# Single-domain antibody edits at the surface of a DinI family protein

Target, a DinI family protein (possibly a single domain of it): MKIELAIDRMKKLPDGAIPELESELLKRLSKQFDNCQLTIKRASNDGLSVFGGDKNEVEQILQETWESADEWFY

Starting binder, a 122-residue nanobody (VHH): QVQLQESGGGLVQAGGSLRLSCAAAGRISSINVVGWFRQAPGKEREFVGTMNWRSGSTYYADSVKGRFIISRDNAKNTVYLQMNSLKPEDTAVYYCAASTMKDIYNPIYFYWGQGTQVTVSS

The site combines a helical surface of the target (N56, E59, L62, Q63, W66, E67) with a strand (G47, L48) and loop residues (R9, K11, S44, N45, D46). The nanobody engages it mainly through CDR3, with further contacts from CDR1 and the framework. Numbering runs sequentially along each chain rather than by an antibody scheme, and every edit is in the binder. All structures and binding effects described here are computed, and none is measured in a laboratory.

## CDR1 and the hydrophobic contacts of CDR3

R27Y is predicted to be about equivalent to the running best, here the starting design, and is not kept. In CDR1, R27 lies against target N56, hydrogen-bonds to it and forms a salt bridge with target E59. Tyrosine only grazes N56, and binder T100 also loses a hydrogen bond to target Q63. These polar contacts appear to contribute little overall.

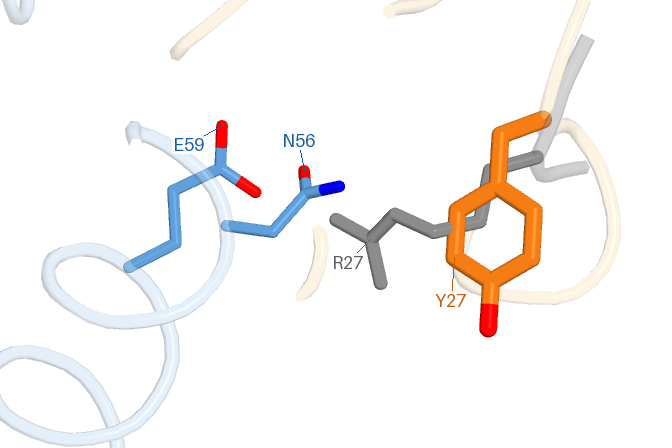
R27Y near target N56 and E59, with the old side chain in gray, the new one in orange and target residues in blue. Each close-up shows one of several predicted models, with close polar atoms joined by dashes; only those that persist from model to model count as bonds in the text.

The M101F/N106Y/I108T mutant is predicted to be a far worse binder than the running best. In the starting CDR3, M101 rests on target L62, Q63 and W66, while N106 hydrogen-bonds to target K11 and, through the backbone, to W66. I108 fits against target L5, I7, D46 and W66. The mutant has no reliable modelled placement. Added aromatic bulk or a more polar residue at 108 could be responsible, but the effects cannot be separated.

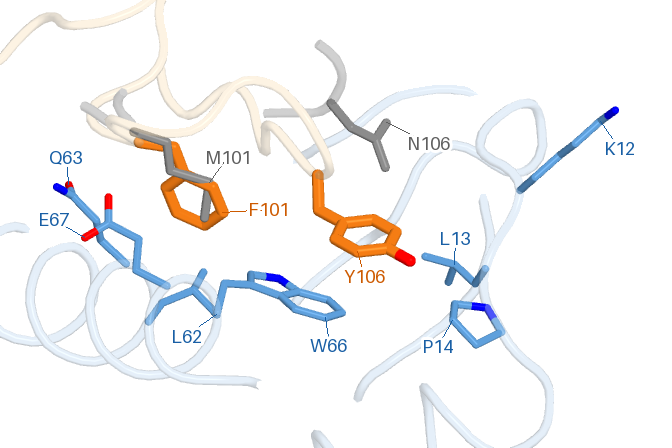
The M101F and N106Y edits, with target residues including K12, L13, L62, Q63 and W66.

After I108R, the modelled interface is much less stable, and no dependable binding geometry emerges. Isoleucine presents a compact hydrocarbon surface to target L5, I7 and W66. Arginine probably fails because it brings a long, charged side chain into this largely nonpolar patch, despite the acidic target D46 nearby.

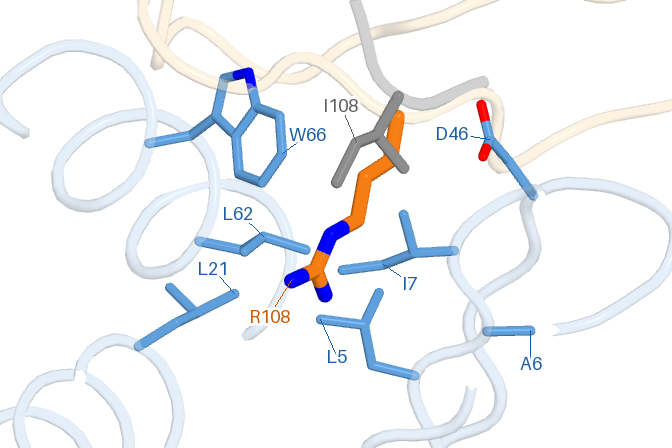
I108R laid onto the earlier design's pose, with target L5, I7, D46, L62 and W66.

## CDR1 and CDR3 around target D46, E59 and Q63

Applied to the running best, Y109K strongly disfavors predicted binding. Y109 in CDR3 makes a backbone hydrogen bond with target D46, which lysine could in principle retain, yet the mutant cannot be placed with confidence. The contacts do not explain this loss. One possibility is that the tyrosine ring supports the shape of the loop.

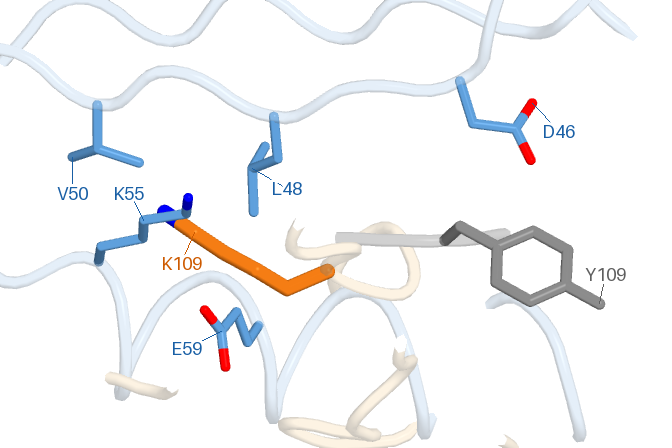
Y109K laid onto the earlier design's pose, with target D46, L48, K55 and E59.

With Y111I, predicted binding is far weaker than for the running best. Y111, near the end of CDR3, lies against target K55 and E59 and hydrogen-bonds to E59. With isoleucine, the position of the binder becomes uncertain. This branched hydrocarbon offers neither a flat ring nor a side-chain hydrogen bond donor for the carboxylate, and either absence may matter.

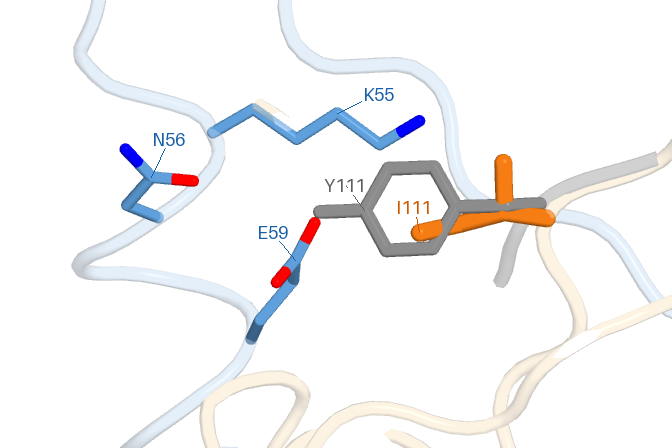
Y111I laid onto the earlier design's pose, with target K55, N56 and E59.

The R27L mutant is modelled as neither a better nor a worse binder than the running best. Leucine gives up the hydrogen bond to target N56 and the salt bridge to target E59, keeping only a glancing contact with N56. Binder Y111 gains a hydrogen bond to N56, while binder T100 loses one to target Q63. Together with R27Y, this suggests that position 27 is peripheral, and arginine stays.

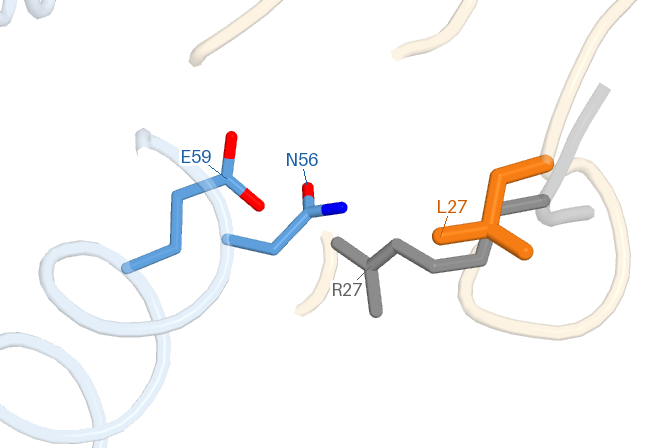
R27L beside target N56 and E59.

The predicted interface after Y109D is much less stable, and the backbone hydrogen bond to target D46 can no longer be assessed because no credible pose is found. Aspartate could be repelled by the acidic residues of the site. However, lysine also fares badly, so loss of the large aromatic side chain is a more economical explanation than the sign of the charge.

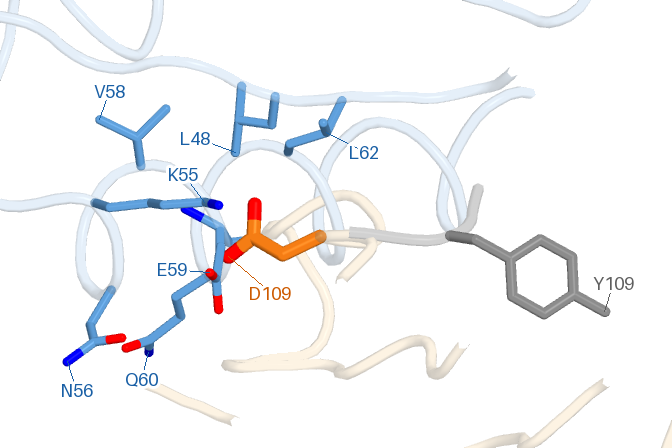
Y109D laid onto the earlier design's pose, with target L48, K55, E59 and L62.

T100Y is computed to disfavor binding strongly. In CDR3, T100 hydrogen-bonds to target Q63 through both backbone and side chain, whereas the tyrosine mutant has no well-defined placement. Both residues carry a hydroxyl, but tyrosine holds it much farther out on a rigid ring, which may be hard to accommodate beside the target helix.

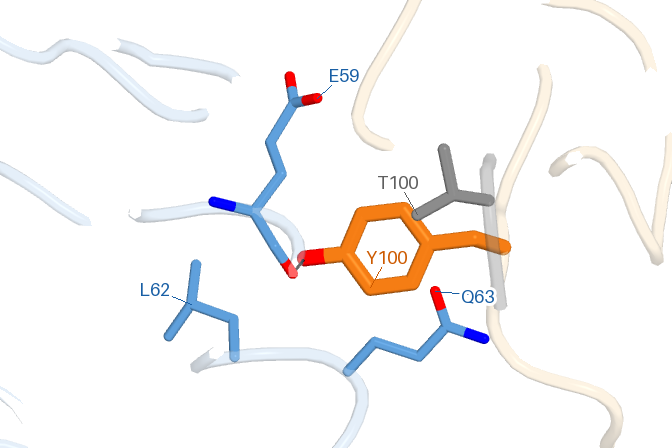
T100Y with target E59, L62 and Q63.

For Y109R, the prediction is again far weaker binding than the running best. Arginine is long and has a planar end, but it does not give a trustworthy complex in which to look for the backbone bond to target D46. Charged replacements of either sign thus fare poorly. The tyrosine may help position the backbone for that bond, although no uncharged replacement tests the idea.

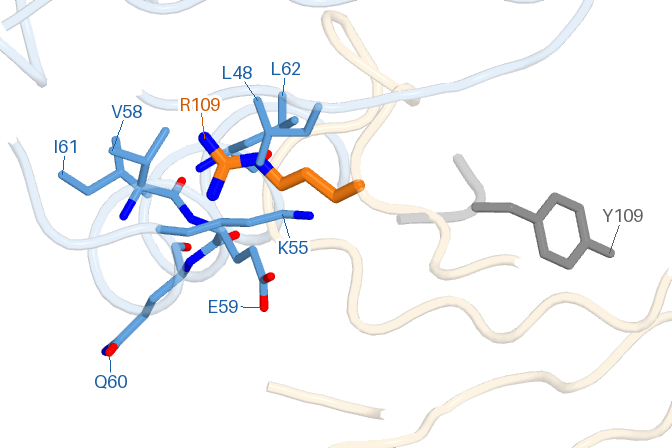
Y109R laid onto the earlier design's pose, with target L48, K55, E59 and L62.

## The center of CDR3, between target K11 and the helix

The P107Y mutant looks like a worse binder in the model than the running best, which is still the starting design. P107 makes a backbone hydrogen bond with target K11, and its replacement leaves the binding geometry unresolved. Proline restricts backbone rotation, so it may hold this part of CDR3 in a suitable shape.

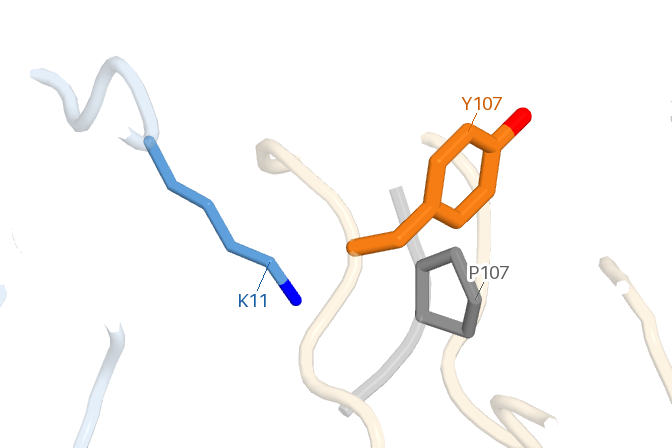
P107Y beside target K11.

The modelled interface after D103N/I108L/F110L is more stable, and this mutant becomes the running best. N103, like the aspartate before it, only brushes target E67, although it removes a negative charge near that glutamate. L108 keeps the contacts of isoleucine with target I7, D46 and W66 and exchanges L5 for L62. L110 keeps those of phenylalanine with target L48 and E59, leaves L62 and reaches D46 and G47.

Elsewhere, binder Q1 loses contact with target K55, binder R27 loses its salt bridge to target E59, and binder N106 loses its hydrogen bond to target K11. A better fit of the leucines or reduced charge repulsion may outweigh these losses, but this mutant alone cannot assign credit to any one edit.

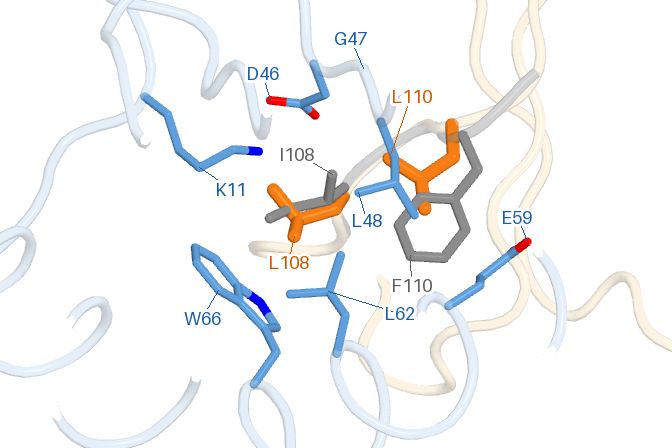
The I108L and F110L edits, with target K11, D46, G47, L48, E59, L62 and W66.

Applied to the new running best, P107Y strongly disfavors predicted binding. Proline still provides the backbone hydrogen bond to target K11, and tyrosine again yields no convincing pose. A penalty in both backgrounds supports a need for the constrained proline backbone, though the bulk of tyrosine could also be responsible.

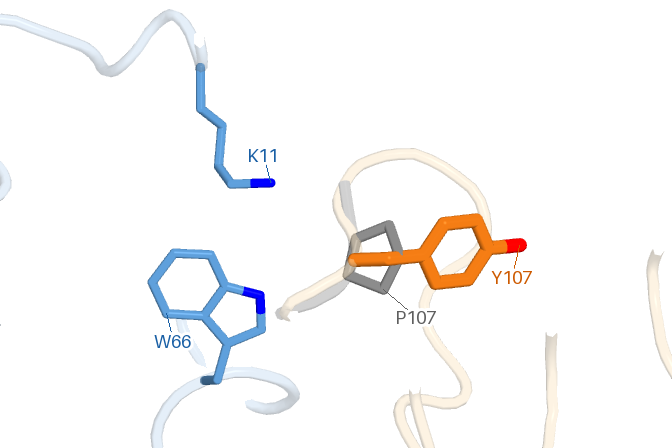
P107Y with target K11 and W66.

## CDR3 along the target helix and strand

M101R is predicted to bind far more weakly than the running best. Methionine at this stage lies across target Q63, W66 and E67. Arginine might be expected to pair with E67, but the model cannot settle on a bound arrangement. A longer, charged side chain may be difficult to fit and desolvate so close to the helix.

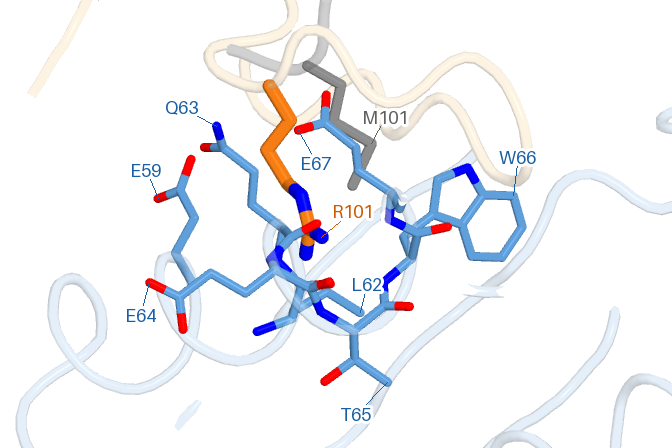
M101R laid onto the earlier design's pose, with target L62, Q63, W66 and E67.

The Y111H mutant is computed to be a better binder than the running best and replaces it. Histidine, like tyrosine, lies against target E59 and hydrogen-bonds to it, while binder T100 loses its backbone hydrogen bond to target Q63. The contacts alone do not account for the gain. Given the result with isoleucine, the position appears to favor a ring that can donate a hydrogen bond, and the smaller imidazole may fit more comfortably.

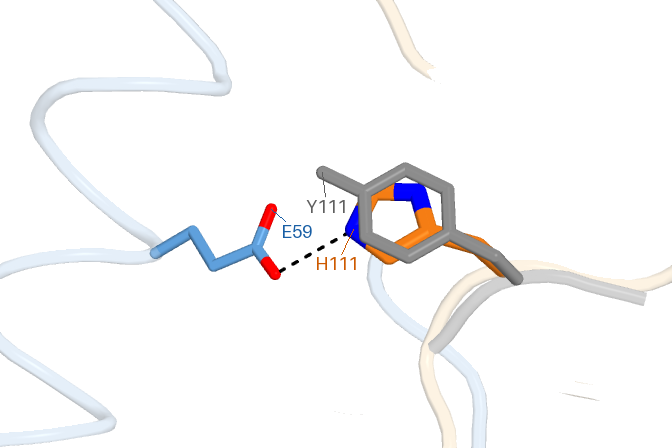
Y111H beside target E59.

After the reversion L110F, the predicted interface is less stable, so leucine is retained. Phenylalanine keeps the contacts with target D46, G47, L48 and E59 and adds L5 and L62, but binder M101 and L108 both lose contact with L62. The larger ring seems to gain surface at the expense of its neighbors. This mutant isolates position 110 and supports leucine there, at least in the present background.

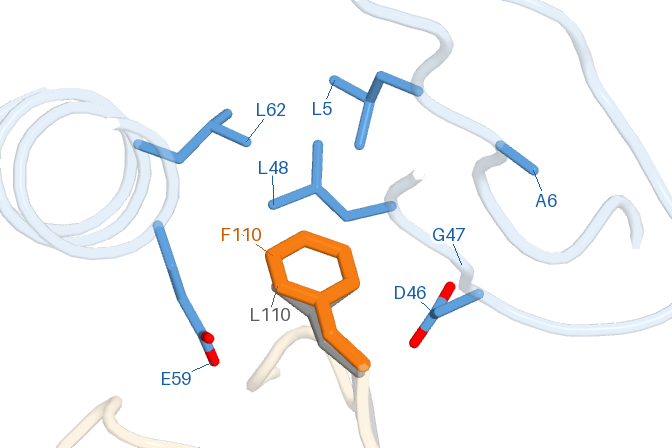
L110F with target L5, D46, G47, L48, E59 and L62.

Applied to the running best, T100Y disfavors modelled binding and is not kept. Tyrosine hydrogen-bonds to target Q63, as threonine does, and also reaches target W66 and E67, but the binder adopts a different pose. The extra contacts therefore belong to a rearranged interface. As in the starting background, the ring may be too large for the original arrangement.

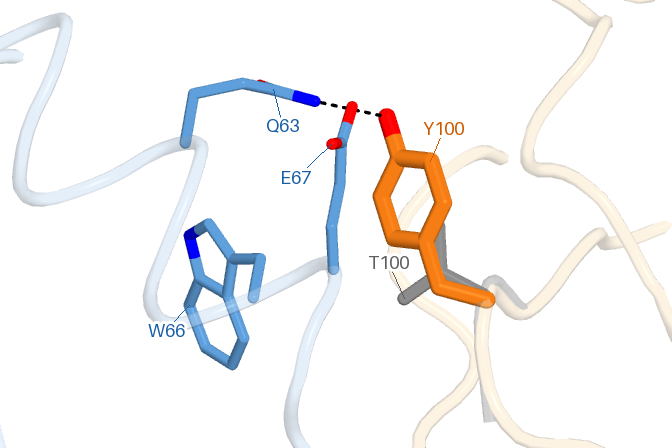
T100Y with the old binder laid onto the new pose, showing target Q63, W66 and E67.

M101G is predicted to bind more strongly than the running best and is carried forward. Methionine covers target L62, Q63, W66 and E67, whereas glycine makes only marginal contact with Q63 and E67. Its neighbors gain contacts: binder T100 hydrogen-bonds to target E59, binder K102 rests against E67, and binder N103 meets W66. Binder L108 loses contact with target I7. Removing the side chain, or freeing the backbone, probably lets the loop settle against the helix, which is consistent with the poor result for arginine here.

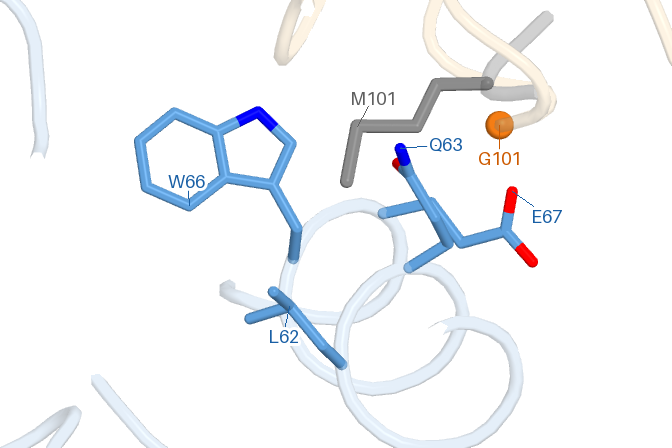
M101G with target L62, Q63, W66 and E67.

The K102R mutant looks, in the model, like neither a better nor a worse binder than the running best, and lysine stays. Both residues lie against target E67 and form a backbone hydrogen bond with it. The guanidinium group adds no new interaction, so either long, basic side chain appears adequate.

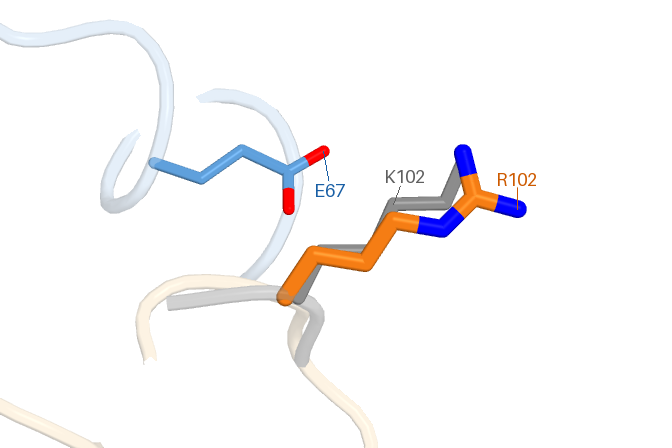
K102R beside target E67.

## CDR2

After S55G, the predicted interface is about as stable as before, and the edit is not adopted. Neither serine nor glycine at this CDR2 position makes a persistent contact with the target, which probably explains the lack of effect.

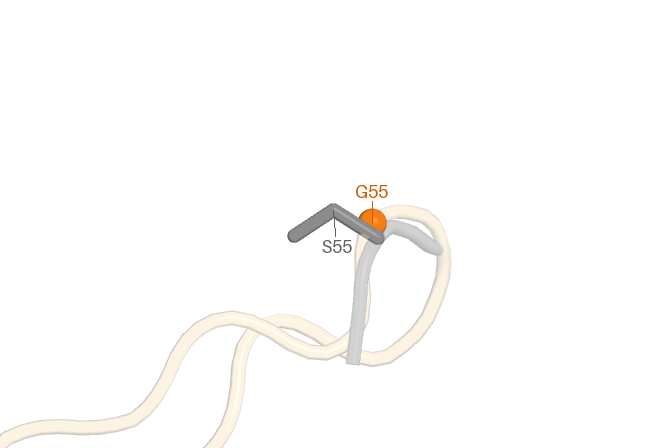
S55G, with no target residue close enough to be drawn.

## The resulting design and the preferences of the site

The best design overall carries M101G/D103N/I108L/F110L/Y111H. It is predicted to bind far better than the starting nanobody, and its interface is modelled with confidence.

Final sequence: QVQLQESGGGLVQAGGSLRLSCAAAGRISSINVVGWFRQAPGKEREFVGTMNWRSGSTYYADSVKGRFIISRDNAKNTVYLQMNSLKPEDTAVYYCAASTGKNIYNPLYLHWGQGTQVTVSS

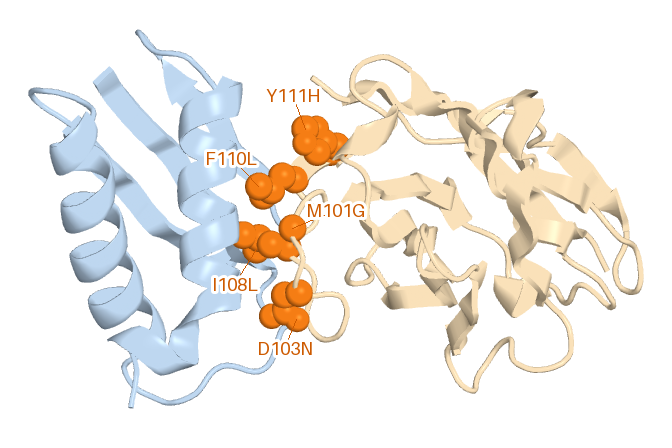
The whole final complex, with the target in pale blue, the binder in pale orange and side chains that differ from the start as orange spheres.

The predictions favor an interface carried by CDR3, with medium-sized hydrophobic side chains at its center. Binder L108 contacts target D46, L62 and W66 and makes a backbone hydrogen bond with Q63, while binder L110 spans target D46, G47, L48, E59 and Q63. Leucine is preferred to phenylalanine at 110. The separate benefits of L108 and of binder N103, which lies against target W66 and E67, remain untested.

Around this center, backbone hydrogen bonds link binder K102 to target E67, binder N106 to target W66, binder P107 to target K11 and binder Y109 to target D46. The predictions favor keeping proline at 107 and tyrosine at 109, and accept lysine or arginine at 102. Along the helix they favor glycine at 101, a small polar residue at 100 and a hydrogen-bonding ring at 111, with T100 and H111 both bonding to target E59. The unedited framework also takes part: binder E44 forms a salt bridge with target R9, binder R45 and W112 contact target N45, and W112 hydrogen-bonds to the backbone of target D46. Binder positions 27 and 55 tolerate the replacements tried.

The changes to avoid, by these predictions, are tyrosine at 100 or 107, arginine at 101 or 108, charged residues at 109 and isoleucine at 111. Although the site has several acidic residues, the models favor a close-fitting CDR3 over one with added positive charge or bulk.